Designing a nanobody against a bacterial nucleotidyltransferase family protein

The surface this nanobody covers combines exposed phenylalanines, mostly on helices, with a few acidic side chains. All structures and outcomes here are computed, with no experiment to confirm them.

Target, a nucleotidyltransferase family protein: MKTNHIKVKLPKQKIADFCRRHHIRKLAVFGSALREDFRPDSDLDVLVEFEPGRTPGLAFFGMEQELSELLGRKVDLNTPQFLSSYFRDQVLAEAEVQYAEP

Starting nanobody: QVQLVESGGGLVQAGGSLRLSCAASGNVSIIRAAGWYRQTPGSQRELVATIIWDDDDDAGNTNYVDSVKGRFTISGDNAKNTVYLQMSSLKPEDTAVYYCNLKLAYDEDSERTRYWGQGTQVTVSS

The two are predicted to dock like this:
Amino acid sequence: MKTNHIKVKLPKQKIADFCRRHHIRKLAVFGSALREDFRPDSDLDVLVEFEPGRTPGLAFFGMEQELSELLGRKVDLNTPQFLSSYFRDQVLAEAEVQYAEP
Amino acid sequence: QVQLVESGGGLVQAGGSLRLSCAASGNVSIIRAAGWYRQTPGSQRELVATIIWDDDDDAGNTNYVDSVKGRFTISGDNAKNTVYLQMSSLKPEDTAVYYCNLKLAYDEDSERTRYWGQGTQVTVSS
């Protein structure tokens, strides 16, 4: 059982501000950032869930770049719908939450 | 492992039409989102149109920047792993290299879900 899943330090307050601005109710990290093979040049796999009715259009594509700049690392931004149905439940269960609305 | 090829660019007179295609090949899962960008020399790449598929709905949700709204239409065909940009009422200001960006469904073996094409030139003469 892993007790230290995230292999990179993340700025929790900046993430919270980003989520509030973009109507994100939950933001989590998954993928290689939770594994032993995470590298300094690895992309950070990020999962976001938007507030109901707030799915962005054009803004979604800009969010990935904005978050990448904020974190100082390339982000691969996903929603639950972007996860393969075969792996969606596993990813959702394993993801490490960084921000959630109260 | 996934390659994107844009096609359909070329030289066209103002008021004309072109249809760009962005075909994905290789180990392609399912396209969940796509965007068309354009770039002129000395400028940053600009997003012009997006489509996002939320559910099993085959329509997708489209969005456009104001400068192309009503003139450009983005669409996709997941059976062919291809996304399109139908451009009509073209203006000289639309002259640029057009790039597609695809966001594929994440699965456990994915090293990357976001891919860029190499670009296709569109030149609109007055």

Numbering is sequential, without an antibody scheme. Mutated residues belong to the nanobody, and the residues they contact belong to the target. The starting design is the first lead.

1. CDR3 Arg114 forms a salt bridge with Glu64. Which way does R114W shift predicted affinity? Result: Neither way; it stays about level. Tryptophan packs against Phe60 and Phe61 and hydrogen-bonds to Glu64, perhaps offsetting the lost charge pairing.

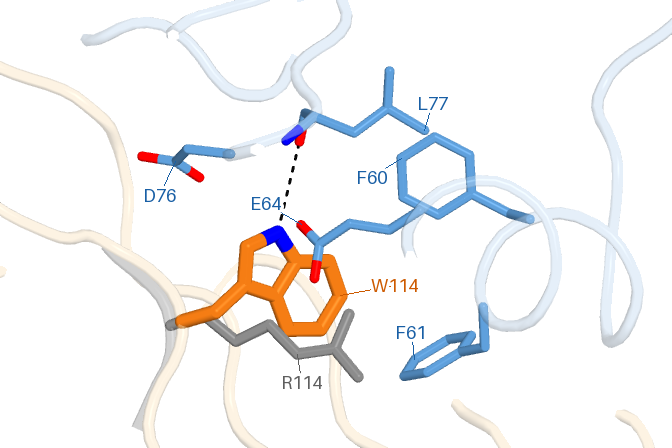
R114W near target Phe60, Phe61 and Glu64, with the old side chain gray, the new orange and the target blue. These views use one predicted model apiece and draw its polar contacts as dashes; some don't hold up in repeat predictions, and the text doesn't count them.

2. Ile52 in CDR2 rests on Phe60, Phe61 and Phe82, Arg114 pairs with Glu64, and Gly35 and Asp54 graze Phe61 and Gln81. Does G35K+I52T+D54L+R114I strengthen or weaken predicted binding? Result: It weakens it greatly. No reliable pose emerges, though added charge and polarity beside the aromatic patch are plausible causes.

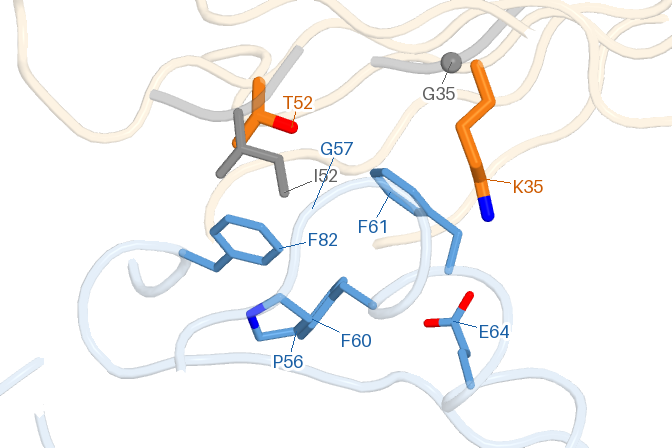
I52T and G35K near target Phe60, Phe61 and Phe82.

3. Ala34 and Gly35 skim Phe61, Ile52 meets three phenylalanines, and Glu108 contacts Phe87 and Gln90. How does A34S+G35F+I52V+E108D look for binding? Result: Poor; predicted binding deteriorates. Phe35 reaches Phe61, but Val52 keeps only Phe82 and Asp108 misses the Gln90 hydrogen bond. The shorter side chains may lack reach.

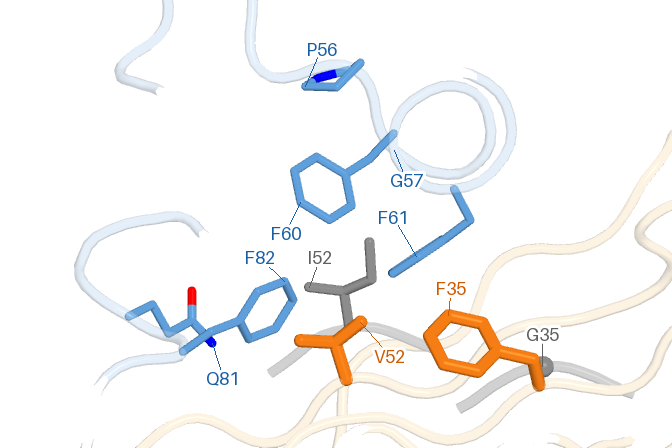
I52V and G35F near target Phe60, Phe61 and Phe82.

4. Thr50 touches Leu58 and Phe61, Leu104 grazes Phe82, Tyr106 packs on Phe30, Leu83 and Val91, and Arg114 pairs with Glu64. With T50S+L104I+Y106F+R114K, is binding predicted to drop? Result: No, it stays about level. Ser50 loses Leu58, but Lys114 keeps the salt bridge and Phe106 keeps the backbone hydrogen bonds to Phe82 and Ser84. These conservative swaps seem to preserve what matters.

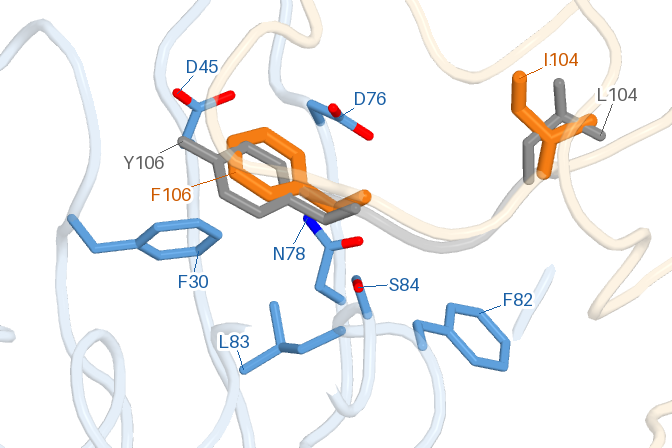
Y106F and L104I near target Phe30, Asp45, Phe82 and Leu83.

5. Ala33, Gly35 and Ile52 face the phenylalanines around Phe61, and Thr113 hydrogen-bonds to Asp76. How does A33D+G35R+I52V+T113I compare with the current lead? Result: It is predicted to fall far short. The complex cannot be placed reliably, possibly because charges at 33 and 35 would be buried against aromatic rings.

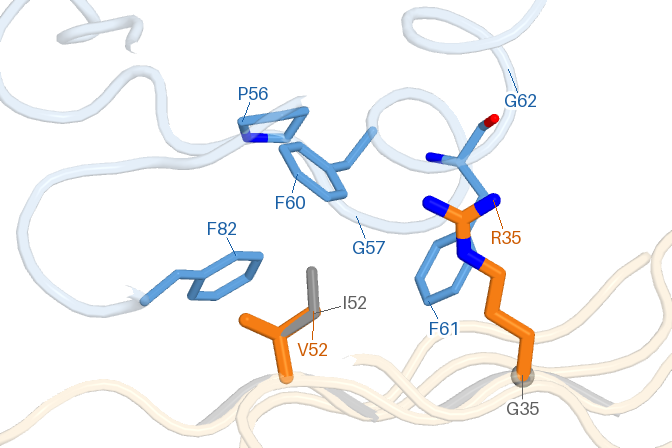
I52V and G35R overlaid on the earlier pose, near target Phe60, Phe61 and Phe82.

6. CDR3 Tyr106 lies against Phe30, Leu83 and Val91. Would ordering Y106K give a better binder? Result: Yes, by prediction, and it becomes the current lead. Lysine keeps the backbone hydrogen bonds, packs on Phe30, Leu83 and Phe87, and forms salt bridges with Asp45 and Asp76. Its carbon chain appears to suit the hydrophobic wall while its amine reaches the acids.

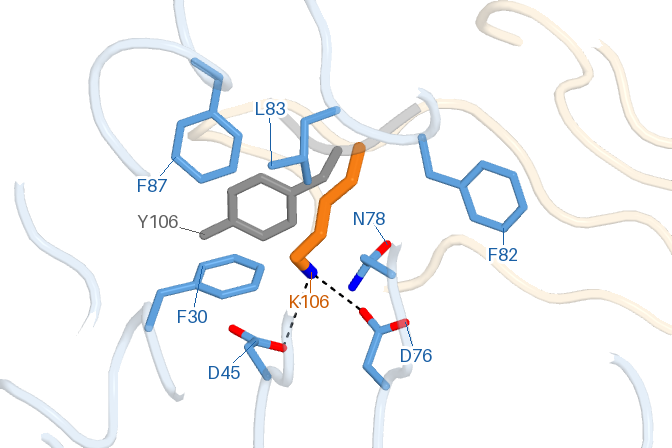
Y106K near target Phe30, Asp45, Asp76 and Leu83.

7. Arg32 hydrogen-bonds to the Gln81 backbone, Ala34 grazes Phe61, Ile52 covers the phenylalanines, and Lys103 pairs with Asp76. Which way does R32Y+A34I+I52V+K103Y move predicted affinity? Result: Sharply downward. Both tyrosines pack on Phe82 but lose the polar bonds, and Val52 retains only Phe61. Aromatic packing probably cannot make up for these combined losses.

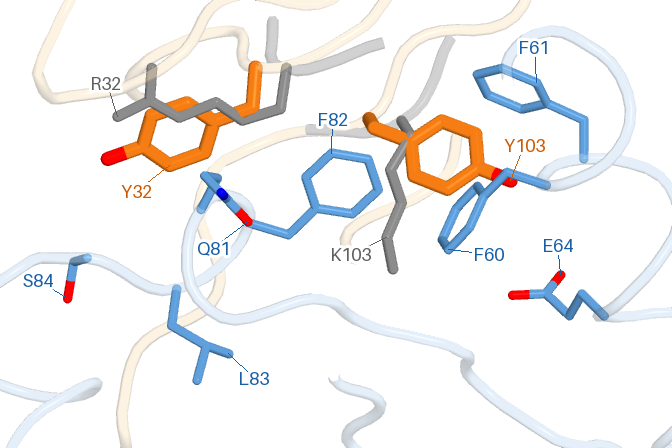
K103Y and R32Y near target Phe61, Gln81 and Phe82.

8. Ala33 and Ile52 share Phe61 and Phe82, Asp54 skims Gln81, and Glu108 touches Phe87. Is A33G+I52Q+D54Q+E108A predicted to strengthen or weaken binding? Result: To weaken it. Gly33 hardly reaches Phe61, and Gln52 loses Phe60 and Phe82. Thinner hydrophobic cover likely outweighs a new salt bridge from nanobody Asp55 to Arg88.

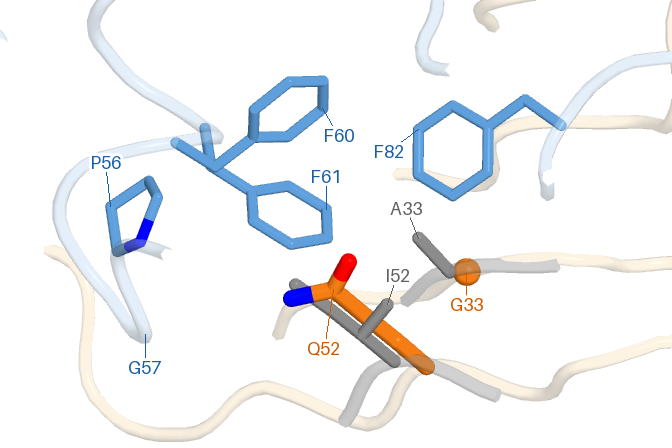
I52Q and A33G near target Phe60, Phe61 and Phe82.

9. Ala33 and Thr50 flank Phe61, Lys103 pairs with Asp76, and Asp107 brushes Ser84 and Phe87. How does A33D+T50D+K103R+D107T look? Result: Very poor; predicted binding falls steeply. No dependable pose forms. Two carboxylates facing hydrophobic surface are likely culprits, so arginine at 103 cannot be judged alone.

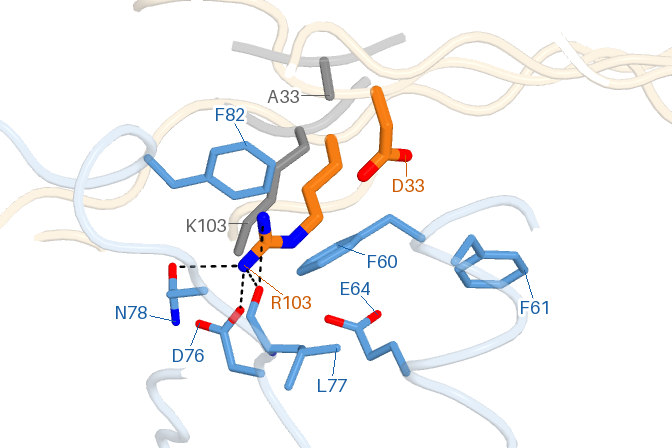
K103R and A33D near target Phe61, Asp76 and Phe82.

10. Ala33 and Thr50 contact Phe61, Lys106 bridges Asp45 and Asp76, and Arg114 pairs with Glu64. With A33V+T50Y+K106W+R114A, is binding predicted to drop? Result: Yes, by a lot. Trp106 packs but forms no salt bridges, and Ala114 loses contact. Nanobody Ile52 also loses Phe61 and Phe82, perhaps crowded by its larger neighbours.

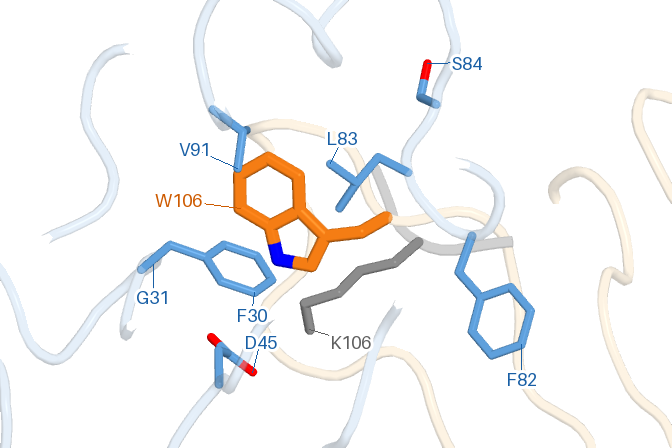
K106W near target Phe30, Asp45, Leu83 and Val91.

11. Ser29 and Asp58 make no lasting contact, Asp54 grazes Gln81, and Asp107 skims Ser84 and Phe87. How does S29R+D54Y+D58P+D107S compare with the current lead? Result: It is predicted to outperform it, and all four mutations carry forward. CDR2 Tyr54 packs on Phe50, Thr55, Pro56 and Thr79 and hydrogen-bonds to the Pro56 backbone. The others add no contacts, making tyrosine the likeliest contributor, although it is not tested alone.

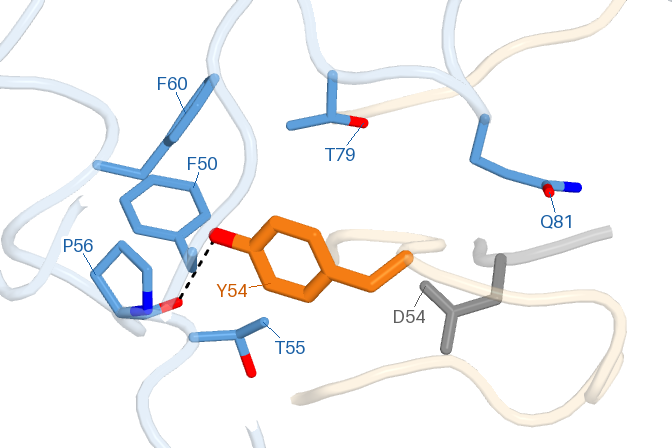
D54Y near target Phe50, Thr55, Pro56 and Thr79.

12. Arg32 bonds to Gln81, Ala34 and Asp55 graze Phe61 and Gln81, and Tyr54 sits against Pro56 and its neighbours. Would ordering R32K+A34S+Y54S+D55E give a better binder? Result: No, a worse one is predicted. Lys32 keeps the hydrogen bond and Glu55 pairs with Arg88, but Ser54 merely brushes Gln81. Losing the ring probably costs most.

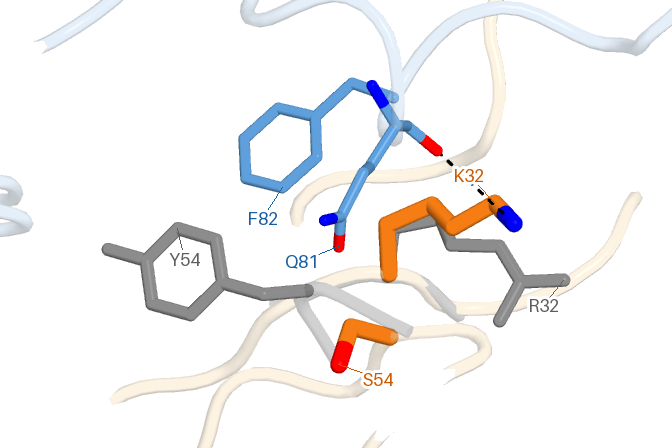
Y54S and R32K near target Gln81 and Phe82, with the old binder overlaid on the new pose.

13. Asp56 hydrogen-bonds to Gln81, Glu108 skims Phe87, Ser110 has no steady partner, and Arg114 pairs with Glu64 close to positively charged Lys74. Which way does D56L+E108G+S110A+R114W shift predicted affinity? Result: Upward, making this the current lead. Trp114 covers Phe60 and Phe61 and hydrogen-bonds to Glu64, while the others touch only lightly. Relief of repulsion from Lys74 may help, but R114W alone was neutral in candidate 1, so the gain may depend on accompanying or earlier mutations.

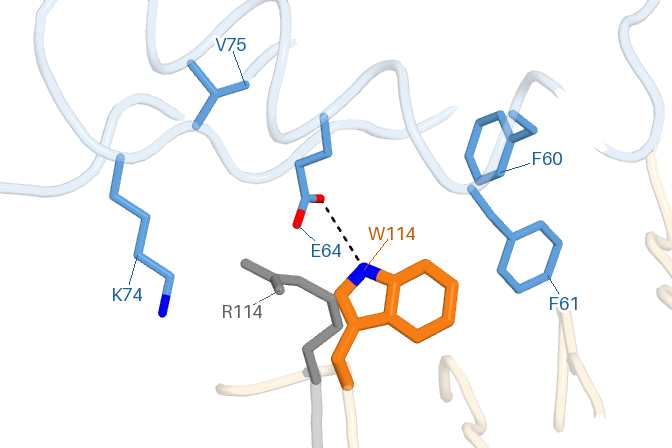
R114W near target Phe60, Phe61, Glu64 and Lys74.

14. Thr50 touches Leu58 and Phe61, Asp55 grazes Gln81, Lys103 pairs with Asp76, and Asp109 with Arg35. Does T50L+D55N+K103I+D109G strengthen or weaken predicted binding? Result: It weakens it severely. No trustworthy pose remains. Removing two CDR3 salt bridges together is a plausible cause.

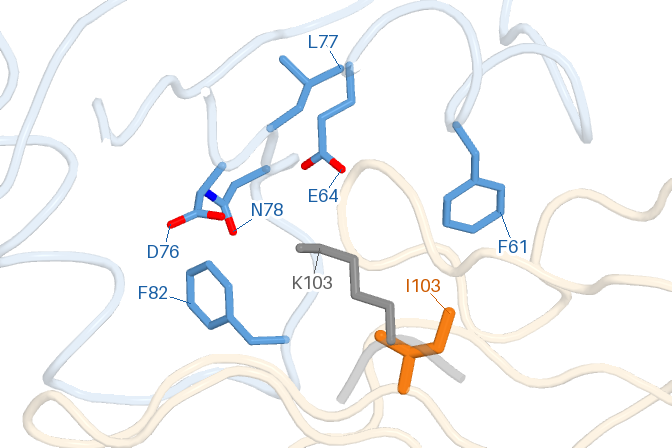
K103I near target Asp76, Leu77 and Phe82.

15. Tyr54 packs around Pro56, Lys106 bridges Asp45 and Asp76, Gly108 skims Phe87, and Asp109 pairs with Arg35. How does Y54D+K106L+G108Y+D109E look? Result: Very poor; predicted binding deteriorates sharply. The pose shifts, Leu106 and Glu109 lose steady contact, and Asp54 touches only Gln81. Tyr108 packs on Phe87, apparently too little compensation.

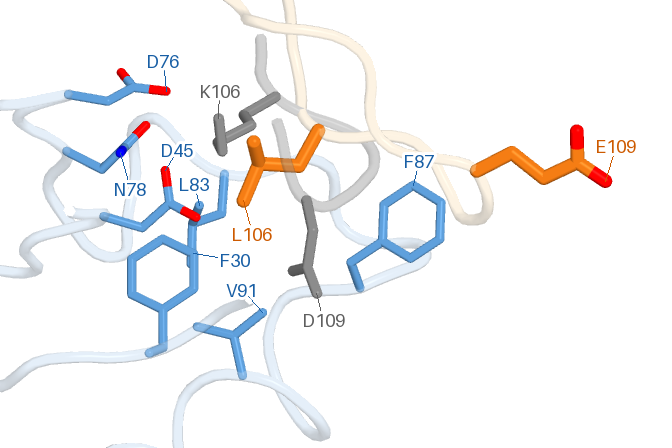
K106L and D109E near target Phe30, Asp45 and Asp76.

16. CDR3 Ala110 just brushes Asp45. With A110V, is binding predicted to drop? Result: No, it stays about the same. Valine makes no lasting contact, suggesting a peripheral position.

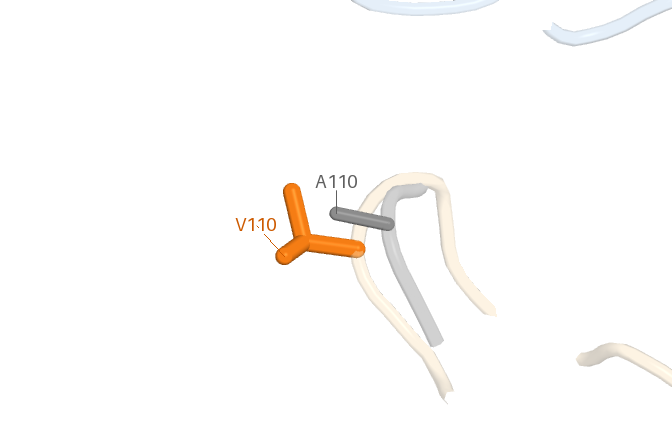
A110V, with no target residue close enough to draw.

17. Tyr54 lies against Pro56, Lys106 pairs with Asp45 and Asp76, Gly108 grazes Phe87, and Trp114 covers Phe60 and Phe61. How does Y54D+K106L+G108S+W114R compare with the current lead? Result: It is predicted to do far worse. Leu106 keeps the packing and backbone bonds but loses both salt bridges, while Asp54 and Arg114 give up their predecessors' hydrophobic contacts. Charge at 106 likely matters, though these losses cannot be separated.

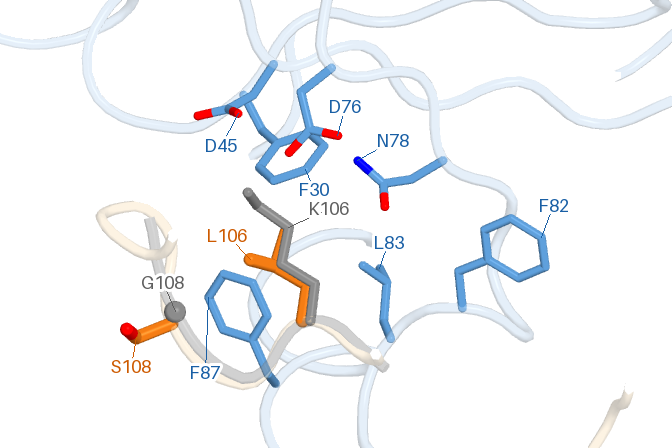
K106L and G108S near target Asp45, Asp76 and Phe87.

18. CDR1 Arg29 has no steady target partner. Would ordering R29S give a better binder? Result: No, an equivalent one is predicted, so arginine stays. Serine makes no lasting contact either, suggesting that S29R contributed little to candidate 11.

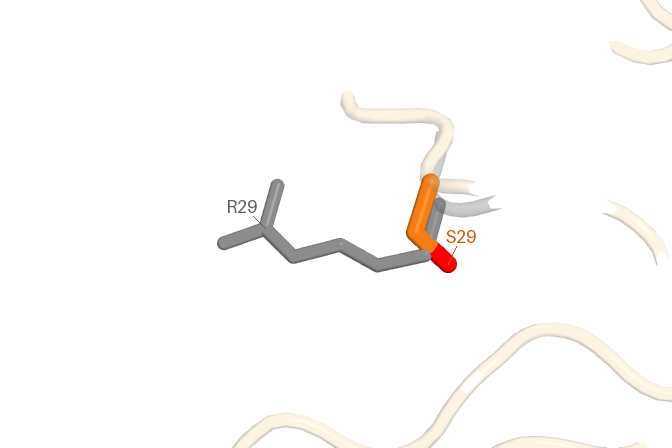
R29S, with no target residue near enough to show.

The best design is candidate 13, carrying S29R+D54Y+D56L+D58P+Y106K+D107S+E108G+S110A+R114W. It is predicted to bind far better than the start, with a confidently modelled interface.

Final nanobody: QVQLVESGGGLVQAGGSLRLSCAASGNVRIIRAAGWYRQTPGSQRELVATIIWYDLDPAGNTNYVDSVKGRFTISGDNAKNTVYLQMSSLKPEDTAVYYCNLKLAKSGDAERTWYWGQGTQVTVSS

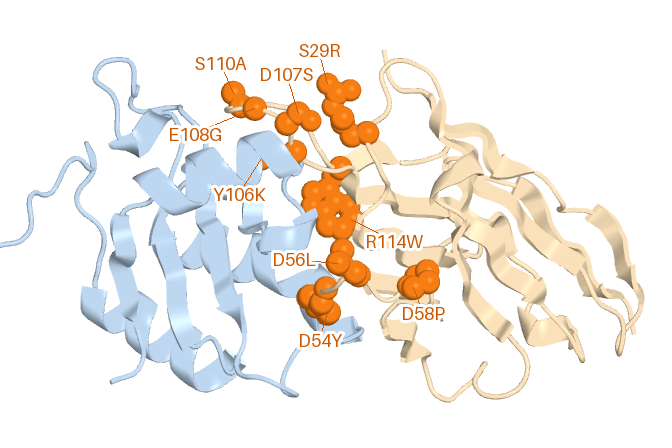
The final complex, with the target pale blue, the nanobody pale orange and side chains that differ from the start as orange spheres.

The predictions favor hydrophobic cover for the target's Leu58, Phe60, Phe61 and Phe82, supplied by nanobody Leu47, Thr50 and Ile52. Position 114 accepts either tryptophan or a positive partner for Glu64. They also favor an aromatic ring at 54, reaching target Phe50 and Pro56.

The target's Asp45 and Asp76 appear to want long, positive side chains. Nanobody Lys106, the only mutation shown to help on its own, reaches both while bonding through its backbone to Phe82 and Ser84. Nanobody Lys103 adds another bridge to Asp76, Asp109 pairs with Arg35, and Arg32 bonds to the Gln81 backbone. Positions 29 and 110 tolerate the changes tried.

On evidence from combined mutations, the predictions argue against charges at 33, 35 or 50, smaller or polar residues at 52, losing the ring at 54, and replacing either CDR3 lysine with a hydrophobic residue.